# Substitutions in an antibody Fv directed at a DUF86 protein

The starting design was an antibody Fv modelled against a largely helical surface of a DUF86 domain-containing protein from Mycolicibacterium. All structures and binding changes were computed predictions, not laboratory measurements.

Target sequence: MGLNSVQRERICGHLEFGVSRLRDLKASDVPSRAALENVDVLDAVLMKLQGAGESLHGVERAVNPKRKEDSKDPHYLDVRYPSEHWKGARHLRNIISHGYVTVDNDIVWDVIQNHVDGLIADMIAVIRDLSP

Starting design: VH: EVQLQQSGAELVKPGASVKLSCTASGFTLTSAFVHWVKQRPEQGLEWIGRILASVGSTRYDPKFQGKATITADTSSNSAYLQVSSLTSEDTAVYYCARGEWFGTFLAYWGQGTSVTVSS VL: DIQMTQTTSSLSASLGDRVTISCRASQDIVDDLNWYQQKPDGTVKLLIYYADSLNSGVPSRFSGSGSGTDYSLTISNLEQEDVATYFCQQGLILVWTFGGGTKLEIK

The predicted pose of the binder on its target:
Amino acid sequence: MGLNSVQRERICGHLEFGVSRLRDLKASDVPSRAALENVDVLDAVLMKLQGAGESLHGVERAVNPKRKEDSKDPHYLDVRYPSEHWKGARHLRNIISHGYVTVDNDIVWDVIQNHVDGLIADMIAVIRDLSP
Amino acid sequence: EVQLQQSGAELVKPGASVKLSCTASGFTLTSAFVHWVKQRPEQGLEWIGRILASVGSTRYDPKFQGKATITADTSSNSAYLQVSSLTSEDTAVYYCARGEWFGTFLAYWGQGTSVTVSS
Amino acid sequence: DIQMTQTTSSLSASLGDRVTISCRASQDIVDDLNWYQQKPDGTVKLLIYYADSLNSGVPSRFSGSGSGTDYSLTISNLEQEDVATYFCQQGLILVWTFGGGTKLEIK
Repeated sequence: MGLNSVQRERICGHLEFGVSRLRDLKASDVPSRAALENVDVLDAVLMKLQGAGESLHGVERAVNPKRKEDSKDPHYLDVRYPSEHWKGARHLRNIISHGYVTVDNDIVWDVIQNHVDGLIADMIAVIRDLSP
Repeated sequence: EVQLQQSGAELVKPGASVKLSCTASGFTLTSAFVHWVKQRPEQGLEWIGRILASVGSTRYDPKFQGKATITADTSSNSAYLQVSSLTSEDTAVYYCARGEWFGTFLAYWGQGTSVTVSS
Repeated sequence: DIQMTQTTSSLSASLGDRVTISCRASQDIVDDLNWYQQKPDGTVKLLIYYADSLNSGVPSRFSGSGSGTDYSLTISNLEQEDVATYFCQQGLILVWTFGGGTKLEIK
């Protein structure tokens, strides 16, 4: 059985929230890798990246409301809309929520510069496919 | 196709230095982390360090600090590992590898370069 | 530094067997655990990333599992081409560290 209309609407809502967080990140226009050495800048960036990762978990719960946080079952997005960005974004969210202060600023900078746009594009592609 | 092509085998004398190259094809070096990994004969893998080529930022395992120097040349799409003050303990195969999204795993590996330090 | 331990250094099995290789981290690594295959000719390939994600082009007979400090790689229906040394690696904290490797042979 495919997704019902309520599930499709909830999936799109979660993805729209994630896109909003990533667009806010781009709008903050972090000027350099060195700017991430300011803890307030870094924390704001990490919060937005974490929010995008949370939206991906929200999609999975909209597909299966009984899905547990630590489930190892296949993710709907990975199976139906394969993308290099899903696993990475979820993994970053897991690291941030674990509270590690060792998040590498070079990695954060690389994500901002090279991966946020692709993640936004993939999230939007799913929204478009699920919307009539 | 993403590939990392490494320079050929080296036979070098103790006390010298060697500079190994790793040339990328199928991607632009400025979009990636490049890592270097050492493997002594019949031993395991040892992470040396990495470079974020877009900004030239390097990180090293402290035990290779001063021994290894990682650089990149974006115009030749290549990364380099220089190993200085060579001893028999530097006899190893050296791999370059590309870090993928979030830089936590090594999705693409070069073929390895054998370095033999011999009197 | 995070220590990665593969207690089995070598393993012998028959074609068609199911084998499991274990890897233990000295602290919780938040599923930031990767598995690599090194063939006898020295070729190294990524098999599994983030504990259980299968890399593109890797046969489905390979699978990863575990969480926290305890992880494993399973090869079902062992084939001759699986003769290799298998390394786990944590990617959570620099310095990155590998397990000592598990050499798999066909008897």

Residues were numbered sequentially along each chain, without an antibody numbering scheme.

Heavy-chain Arg50, Ser57 and Arg59 made polar contacts with the target's acidic Asp104/Asp106 patch, with heavy-chain Phe33 and Leu52 packed alongside. In CDR-H3, heavy-chain Trp101 hydrogen-bonded to target His85 and His115, while heavy-chain Phe102 lay against target Leu92, Ile107 and Val111. The light chain covered target Lys87, His91, Asn94, Ile95 and His98, and light-chain Asp31 and Asp52 formed salt bridges with target Lys72. This design was the first parent sequence, the running best against which a candidate was judged.

Candidate 1. Introducing phenylalanine in place of heavy-chain Leu52 (CDR-H2) and asparagine in place of light-chain Asp52 (CDR-L2) decreased predicted affinity. The phenylalanine reached beyond target Asp106 to Trp109 and Asp110. The neutral asparagine gave up the salt bridge to target Lys72, and light-chain Ser53 lost its hydrogen bond to target Lys87. Neither substitution could be blamed individually.

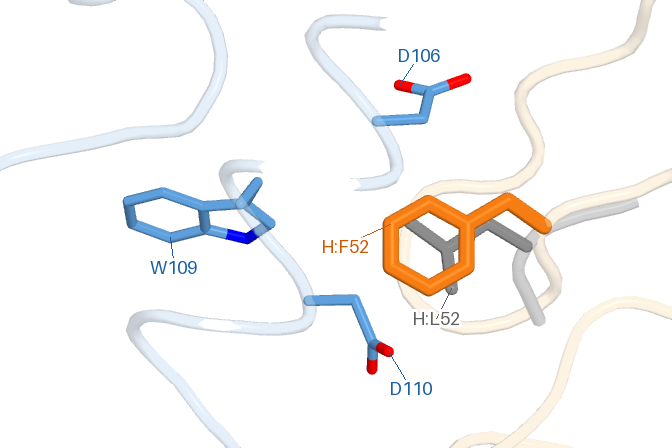
Phenylalanine (orange) in place of heavy-chain Leu52 (gray), with target Asp106, Trp109 and Asp110 in blue. These views use one predicted model apiece and draw its polar contacts as dashes; the text goes by what most predictions agree on, which may be fewer bonds.

Candidate 2. With tyrosine, glutamate and glycine in place of heavy-chain Ser31, Phe33 and Leu52, respectively, predicted engagement was far worse than for the parent sequence. The complex could not be modelled reliably. Glutamate plausibly put negative charge where the CDR-H1 ring had met target Asp106, Ile107 and Asp110, while glycine removed neighbouring packing.

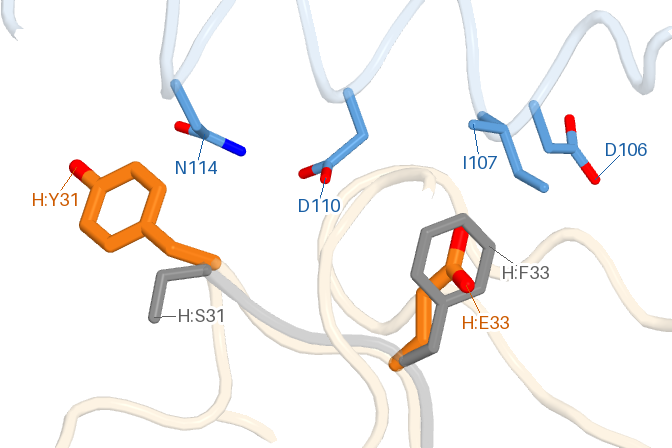
Glutamate and tyrosine in place of heavy-chain Phe33 and Ser31, overlaid on the parent's pose near target Asp106, Ile107, Asp110 and Asn114.

Candidate 3. Serines in place of light-chain Asp32 (CDR-L1) and Asp52 were evaluated for their effect on binding, and the prediction was favorable. Light-chain Ser32 kept the hydrogen bond to target His91. The salt bridge and hydrogen bond lost in candidate 1 disappeared here too, suggesting that neither was essential, and heavy-chain Arg59 parted from target Asp104. The contacts did not explain the gain. This became the parent sequence.

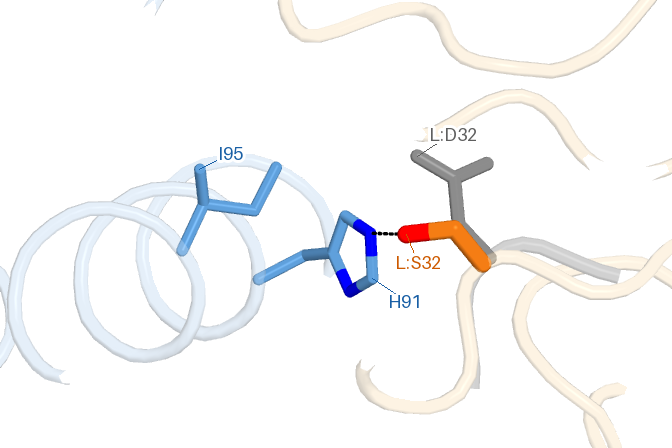
Serine in place of light-chain Asp32, with target His91 and Ile95.

Candidate 4. Relative to the parent sequence, threonine and leucine in place of light-chain Leu92 and Ile93 (CDR-L3) made the predicted interaction neither stronger nor weaker. Packing against target Ile95 and Thr102 faded. Gains elsewhere may have compensated, including a hydrogen bond from light-chain Asp28 to target His98.

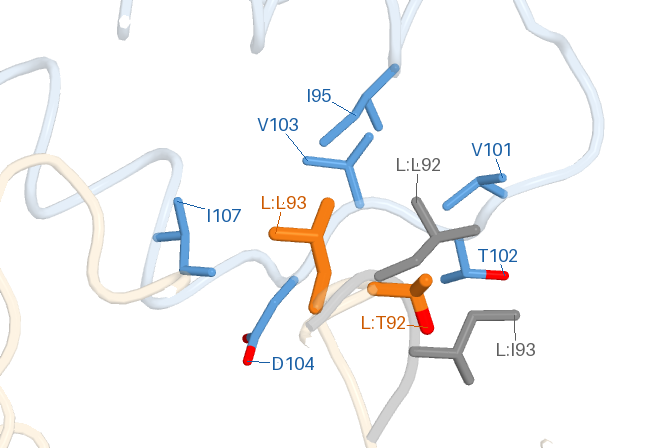
Threonine and leucine in place of light-chain Leu92 and Ile93, with the parent overlaid on the new pose near target Ile95, Val101 and Thr102.

Candidate 5. Introducing arginine in place of light-chain Asp31 and proline in place of light-chain Leu94 sharply decreased predicted affinity. No dependable binding geometry emerged. Charge reversal could have turned the salt bridge with target Lys72 into repulsion, although proline might also have distorted CDR-L3.

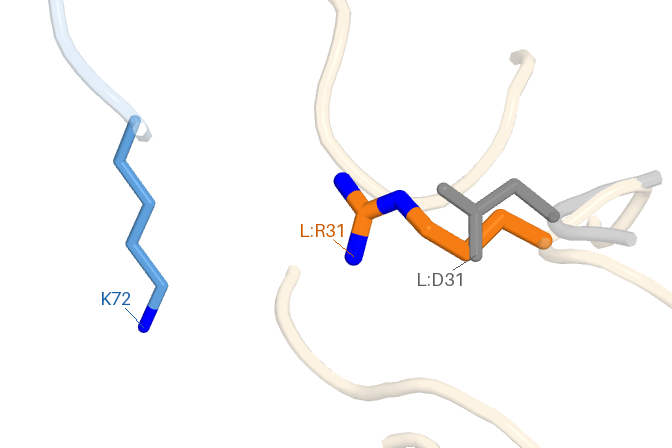
Arginine in place of light-chain Asp31, with target Lys72.

Candidate 6. With alanine in place of heavy-chain Trp101 and tryptophan in place of heavy-chain Phe102, the target was predicted to be engaged better than by the parent sequence. Alanine retained contact with target His115. The new tryptophan kept phenylalanine's packing against target Gly88, Ala89, Leu92 and Val111, reached His115 and Leu119, and hydrogen-bonded to His85. Its larger ring probably filled this pocket more fully, perhaps helped by a smaller neighbour. Both substitutions were carried forward.

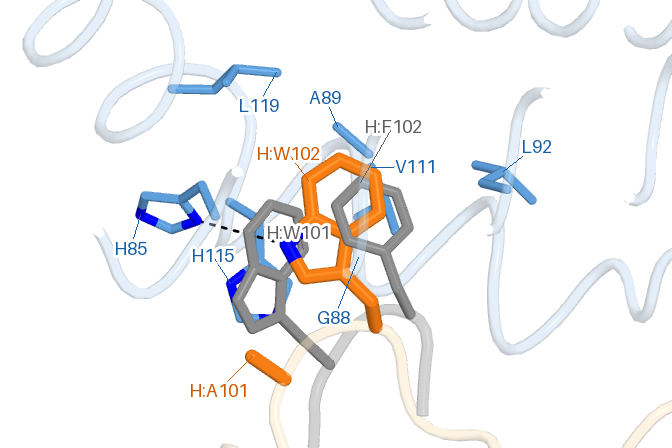
Alanine and tryptophan in place of heavy-chain Trp101 and Phe102, with target His85, Leu92, Val111, His115 and Leu119.

Candidate 7. Glycine in place of light-chain Asp28 and threonine in place of light-chain Ser52 were evaluated together, and the predicted effect on binding was neutral. Glycine gave up an apparently dispensable contact with target His98. Threonine, like serine, only grazed target Lys72. Neither was retained.

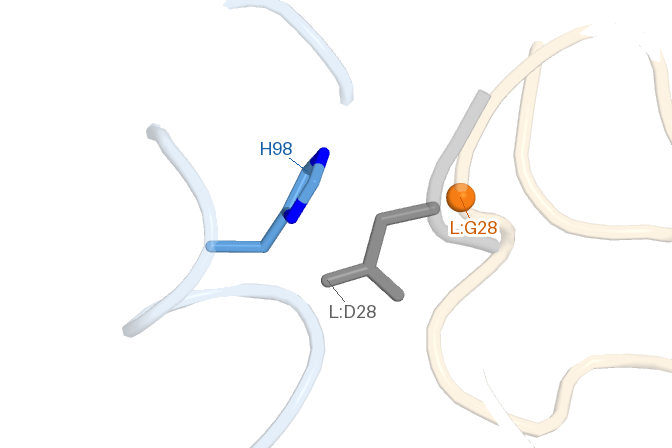
Glycine in place of light-chain Asp28, with target His98.

Candidate 8. Relative to the parent sequence, methionine in place of heavy-chain Val55, with glycine and isoleucine in place of light-chain Tyr50 and Leu92, made the modelled interaction far weaker. Methionine added contact with target Trp109, and isoleucine still met target Ile95. Glycine removed the CDR-L2 ring that had covered target Lys87, Gly88 and His91, the likeliest cause, though it was not tested alone.

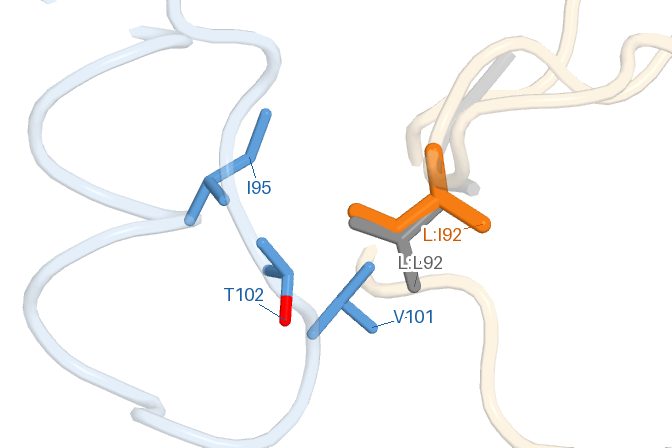
Isoleucine in place of light-chain Leu92, with target Ile95, Val101 and Thr102.

Candidate 9. Introducing isoleucine, glycine and phenylalanine in place of heavy-chain Val55, Ala101 and Thr104, respectively, increased predicted affinity. Isoleucine stayed against target Arg33, and the glycine backbone hydrogen-bonded to target His115. Where threonine had only brushed the surface, phenylalanine rested against target His91, Ile95 and Ile107. Both the nonpolar burial and the backbone bond may have contributed. All three substitutions entered the parent sequence.

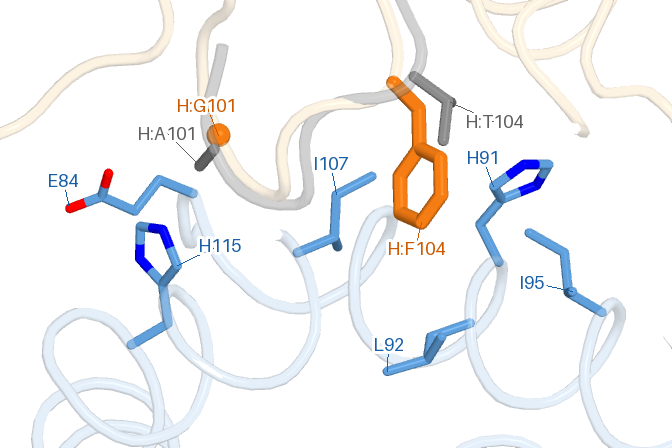
Phenylalanine and glycine in place of heavy-chain Thr104 and Ala101, with target His91, Ile95, Ile107 and His115.

Candidate 10. With histidines in place of light-chain Asp28 and Tyr50 and methionine in place of light-chain Ser32, computed engagement was far worse than for the parent sequence. Methionine traded serine's hydrogen bond to target His91 for broader packing. Light-chain His50 bonded to target Asn94, leaving the tyrosine's patch, and heavy-chain Gly101 switched from target His115 to Glu84. The new contacts apparently could not replace the old.

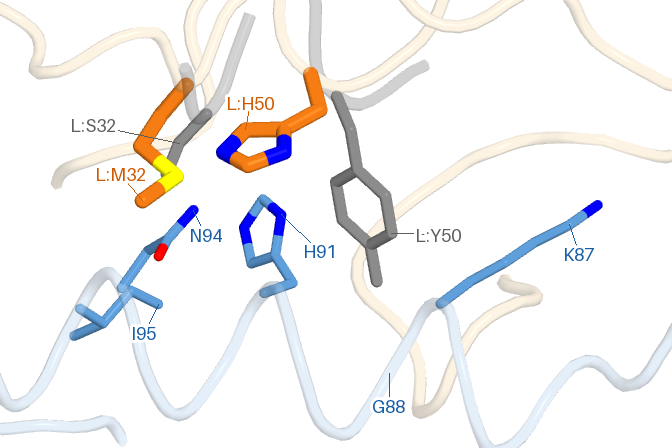
Histidine and methionine in place of light-chain Tyr50 and Ser32, with target Lys87, His91, Asn94 and Ile95.

Candidate 11. Lysine in place of heavy-chain Ser57 and proline in place of light-chain Asp31 were evaluated, and the binding prediction was strongly unfavorable. Lysine replaced a hydrogen bond to target Asp106 with a salt bridge but approached the positively charged target Arg33. Proline abolished the salt bridge to target Lys72. The repulsion, the lost bridge or both could have been responsible.

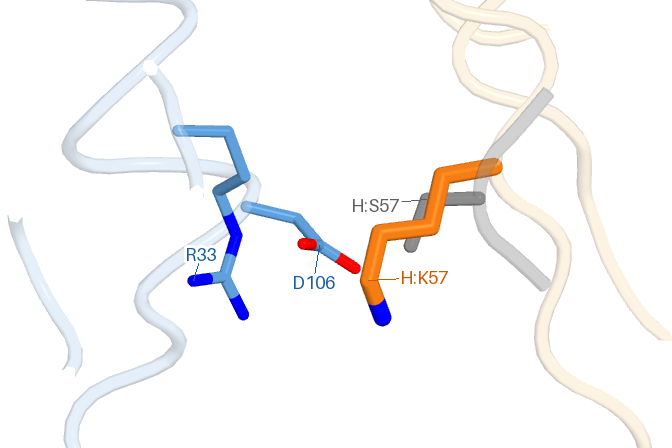
Lysine in place of heavy-chain Ser57, with target Arg33 and Asp106.

Candidate 12. Relative to the parent sequence, glutamine, phenylalanine and isoleucine in place of light-chain Tyr49, Tyr50 and Leu92 left the predicted interaction about as strong. The framework glutamine largely withdrew from target Lys87, but phenylalanine still covered Lys87 and His91, suggesting that the ring mattered more than its hydroxyl. Isoleucine met target Ile95 and Tyr100, and its tolerance here pointed further toward glycine as the problem in candidate 8. The parent sequence was kept.

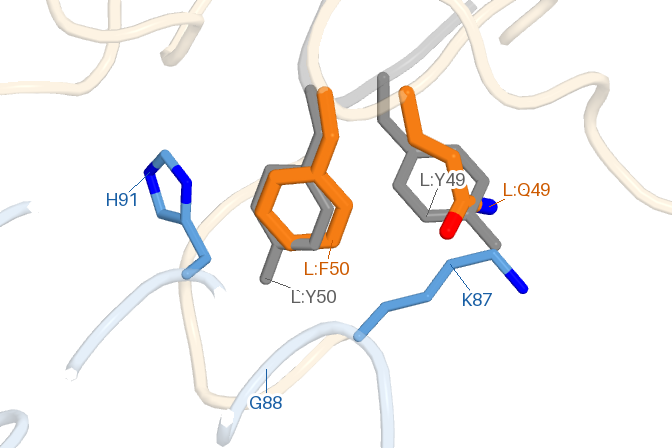
Glutamine and phenylalanine in place of light-chain Tyr49 and Tyr50, with target Lys87, Gly88 and His91.

Candidate 13. Introducing histidine in place of heavy-chain Trp102 and glutamine in place of light-chain Asp28 greatly decreased predicted affinity. The smaller, more polar ring lost the hydrogen bond to target His85 and the packing against Ala89, Leu92 and Leu119. Glutamine, like aspartate, merely skimmed target His98, so an underfilled pocket was the likelier explanation.

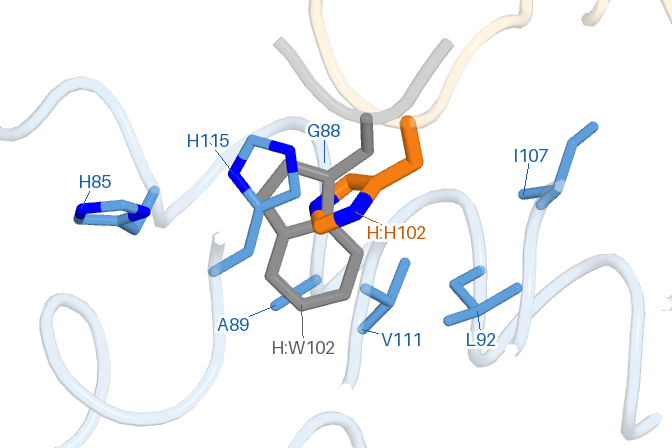
Histidine in place of heavy-chain Trp102, with target His85, Ala89, Leu92, Val111 and His115.

Candidate 14. With tyrosine in place of heavy-chain Arg50 and serine in place of light-chain Asp28, predicted engagement roughly matched that of the parent sequence. Tyrosine exchanged arginine's salt bridges to target Asp104 and Asp106 for hydrogen bonds, suggesting that a neutral donor could serve. Serine made no lasting target contact. Neither was carried forward.

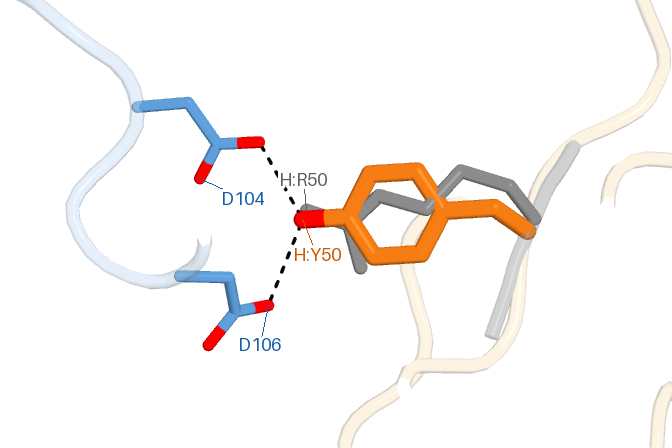
Tyrosine in place of heavy-chain Arg50, with target Asp104 and Asp106.

Candidate 15. Leucine in place of heavy-chain Phe33 and tryptophan in place of light-chain Tyr50 were evaluated, and the computed effect on binding was strongly unfavorable. Tryptophan covered the same target residues as tyrosine. Leucine lost target Asp110 and scarcely reached Asp106 and Ile107. This implicated the missing phenylalanine ring, although a cost from tryptophan's bulk could not be excluded.

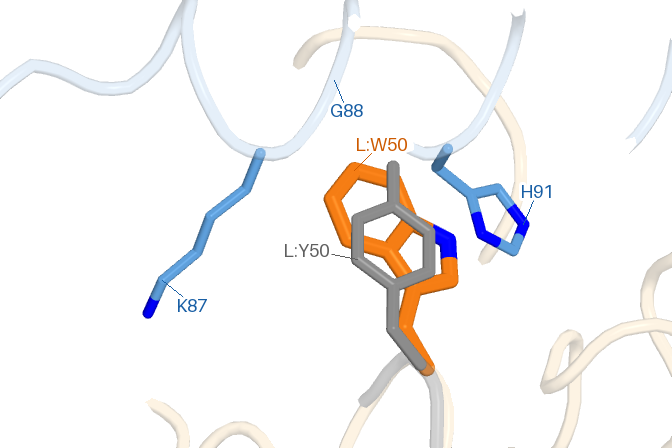
Tryptophan in place of light-chain Tyr50, with target Lys87, Gly88 and His91.

Candidate 16. Relative to the parent sequence, phenylalanine in place of heavy-chain Trp102 and glutamine in place of heavy-chain Phe104 made the predicted interaction weaker. Phenylalanine lacked the hydrogen bond to target His85 and missed Leu92 and Leu119. Glutamine bonded to target His91 but gave up Ile95 and Ile107. Reduced nonpolar burial at either site could have explained the decline.

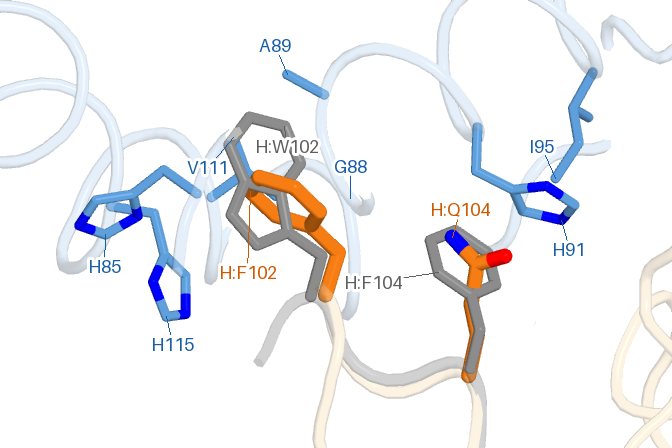
Phenylalanine and glutamine in place of heavy-chain Trp102 and Phe104, with target His85, His91, Ile95 and Val111.

The best design was candidate 9, which had a confidently modelled interface and far better predicted binding than the start. It carried heavy-chain Ile55, Gly101, Trp102 and Phe104, and light-chain Ser32 and Ser52.

Final design: VH: EVQLQQSGAELVKPGASVKLSCTASGFTLTSAFVHWVKQRPEQGLEWIGRILASIGSTRYDPKFQGKATITADTSSNSAYLQVSSLTSEDTAVYYCARGEGWGFFLAYWGQGTSVTVSS VL: DIQMTQTTSSLSASLGDRVTISCRASQDIVDSLNWYQQKPDGTVKLLIYYASSLNSGVPSRFSGSGSGTDYSLTISNLEQEDVATYFCQQGLILVWTFGGGTKLEIK

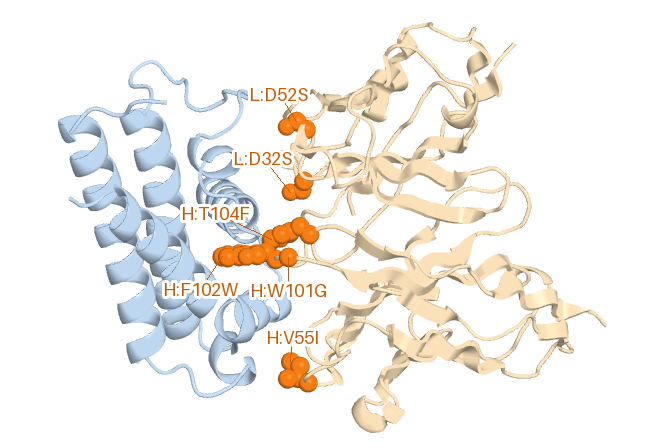
The final complex, with the target pale blue, the binder pale orange and side chains that differ from the start as orange spheres.

Because substitutions always came in groups, the preferences at single positions remained inferences. The predictions favored an aromatic core in CDR-H3: heavy-chain Trp102 filling the pocket around target Leu92 and Val111 while bonding to His85, a small residue at heavy-chain 101, and heavy-chain Phe104 over target His91, Ile95 and Ile107. On its flanks, they favored heavy-chain Phe33 and either tyrosine or phenylalanine at light-chain 50.

Among polar contacts, the predictions favored light-chain Asp31 opposite target Lys72, a small hydrogen-bonding residue at light-chain 32 beside target His91, and donors at heavy-chain 50 and 57 facing the target's Asp104/Asp106 patch. Light-chain 28 appeared tolerant. They disfavored candidates that shrank the core or flanking rings, removed light-chain Asp31, or placed like charges beside target Asp106, Lys72 or Arg33, even when new contacts formed elsewhere.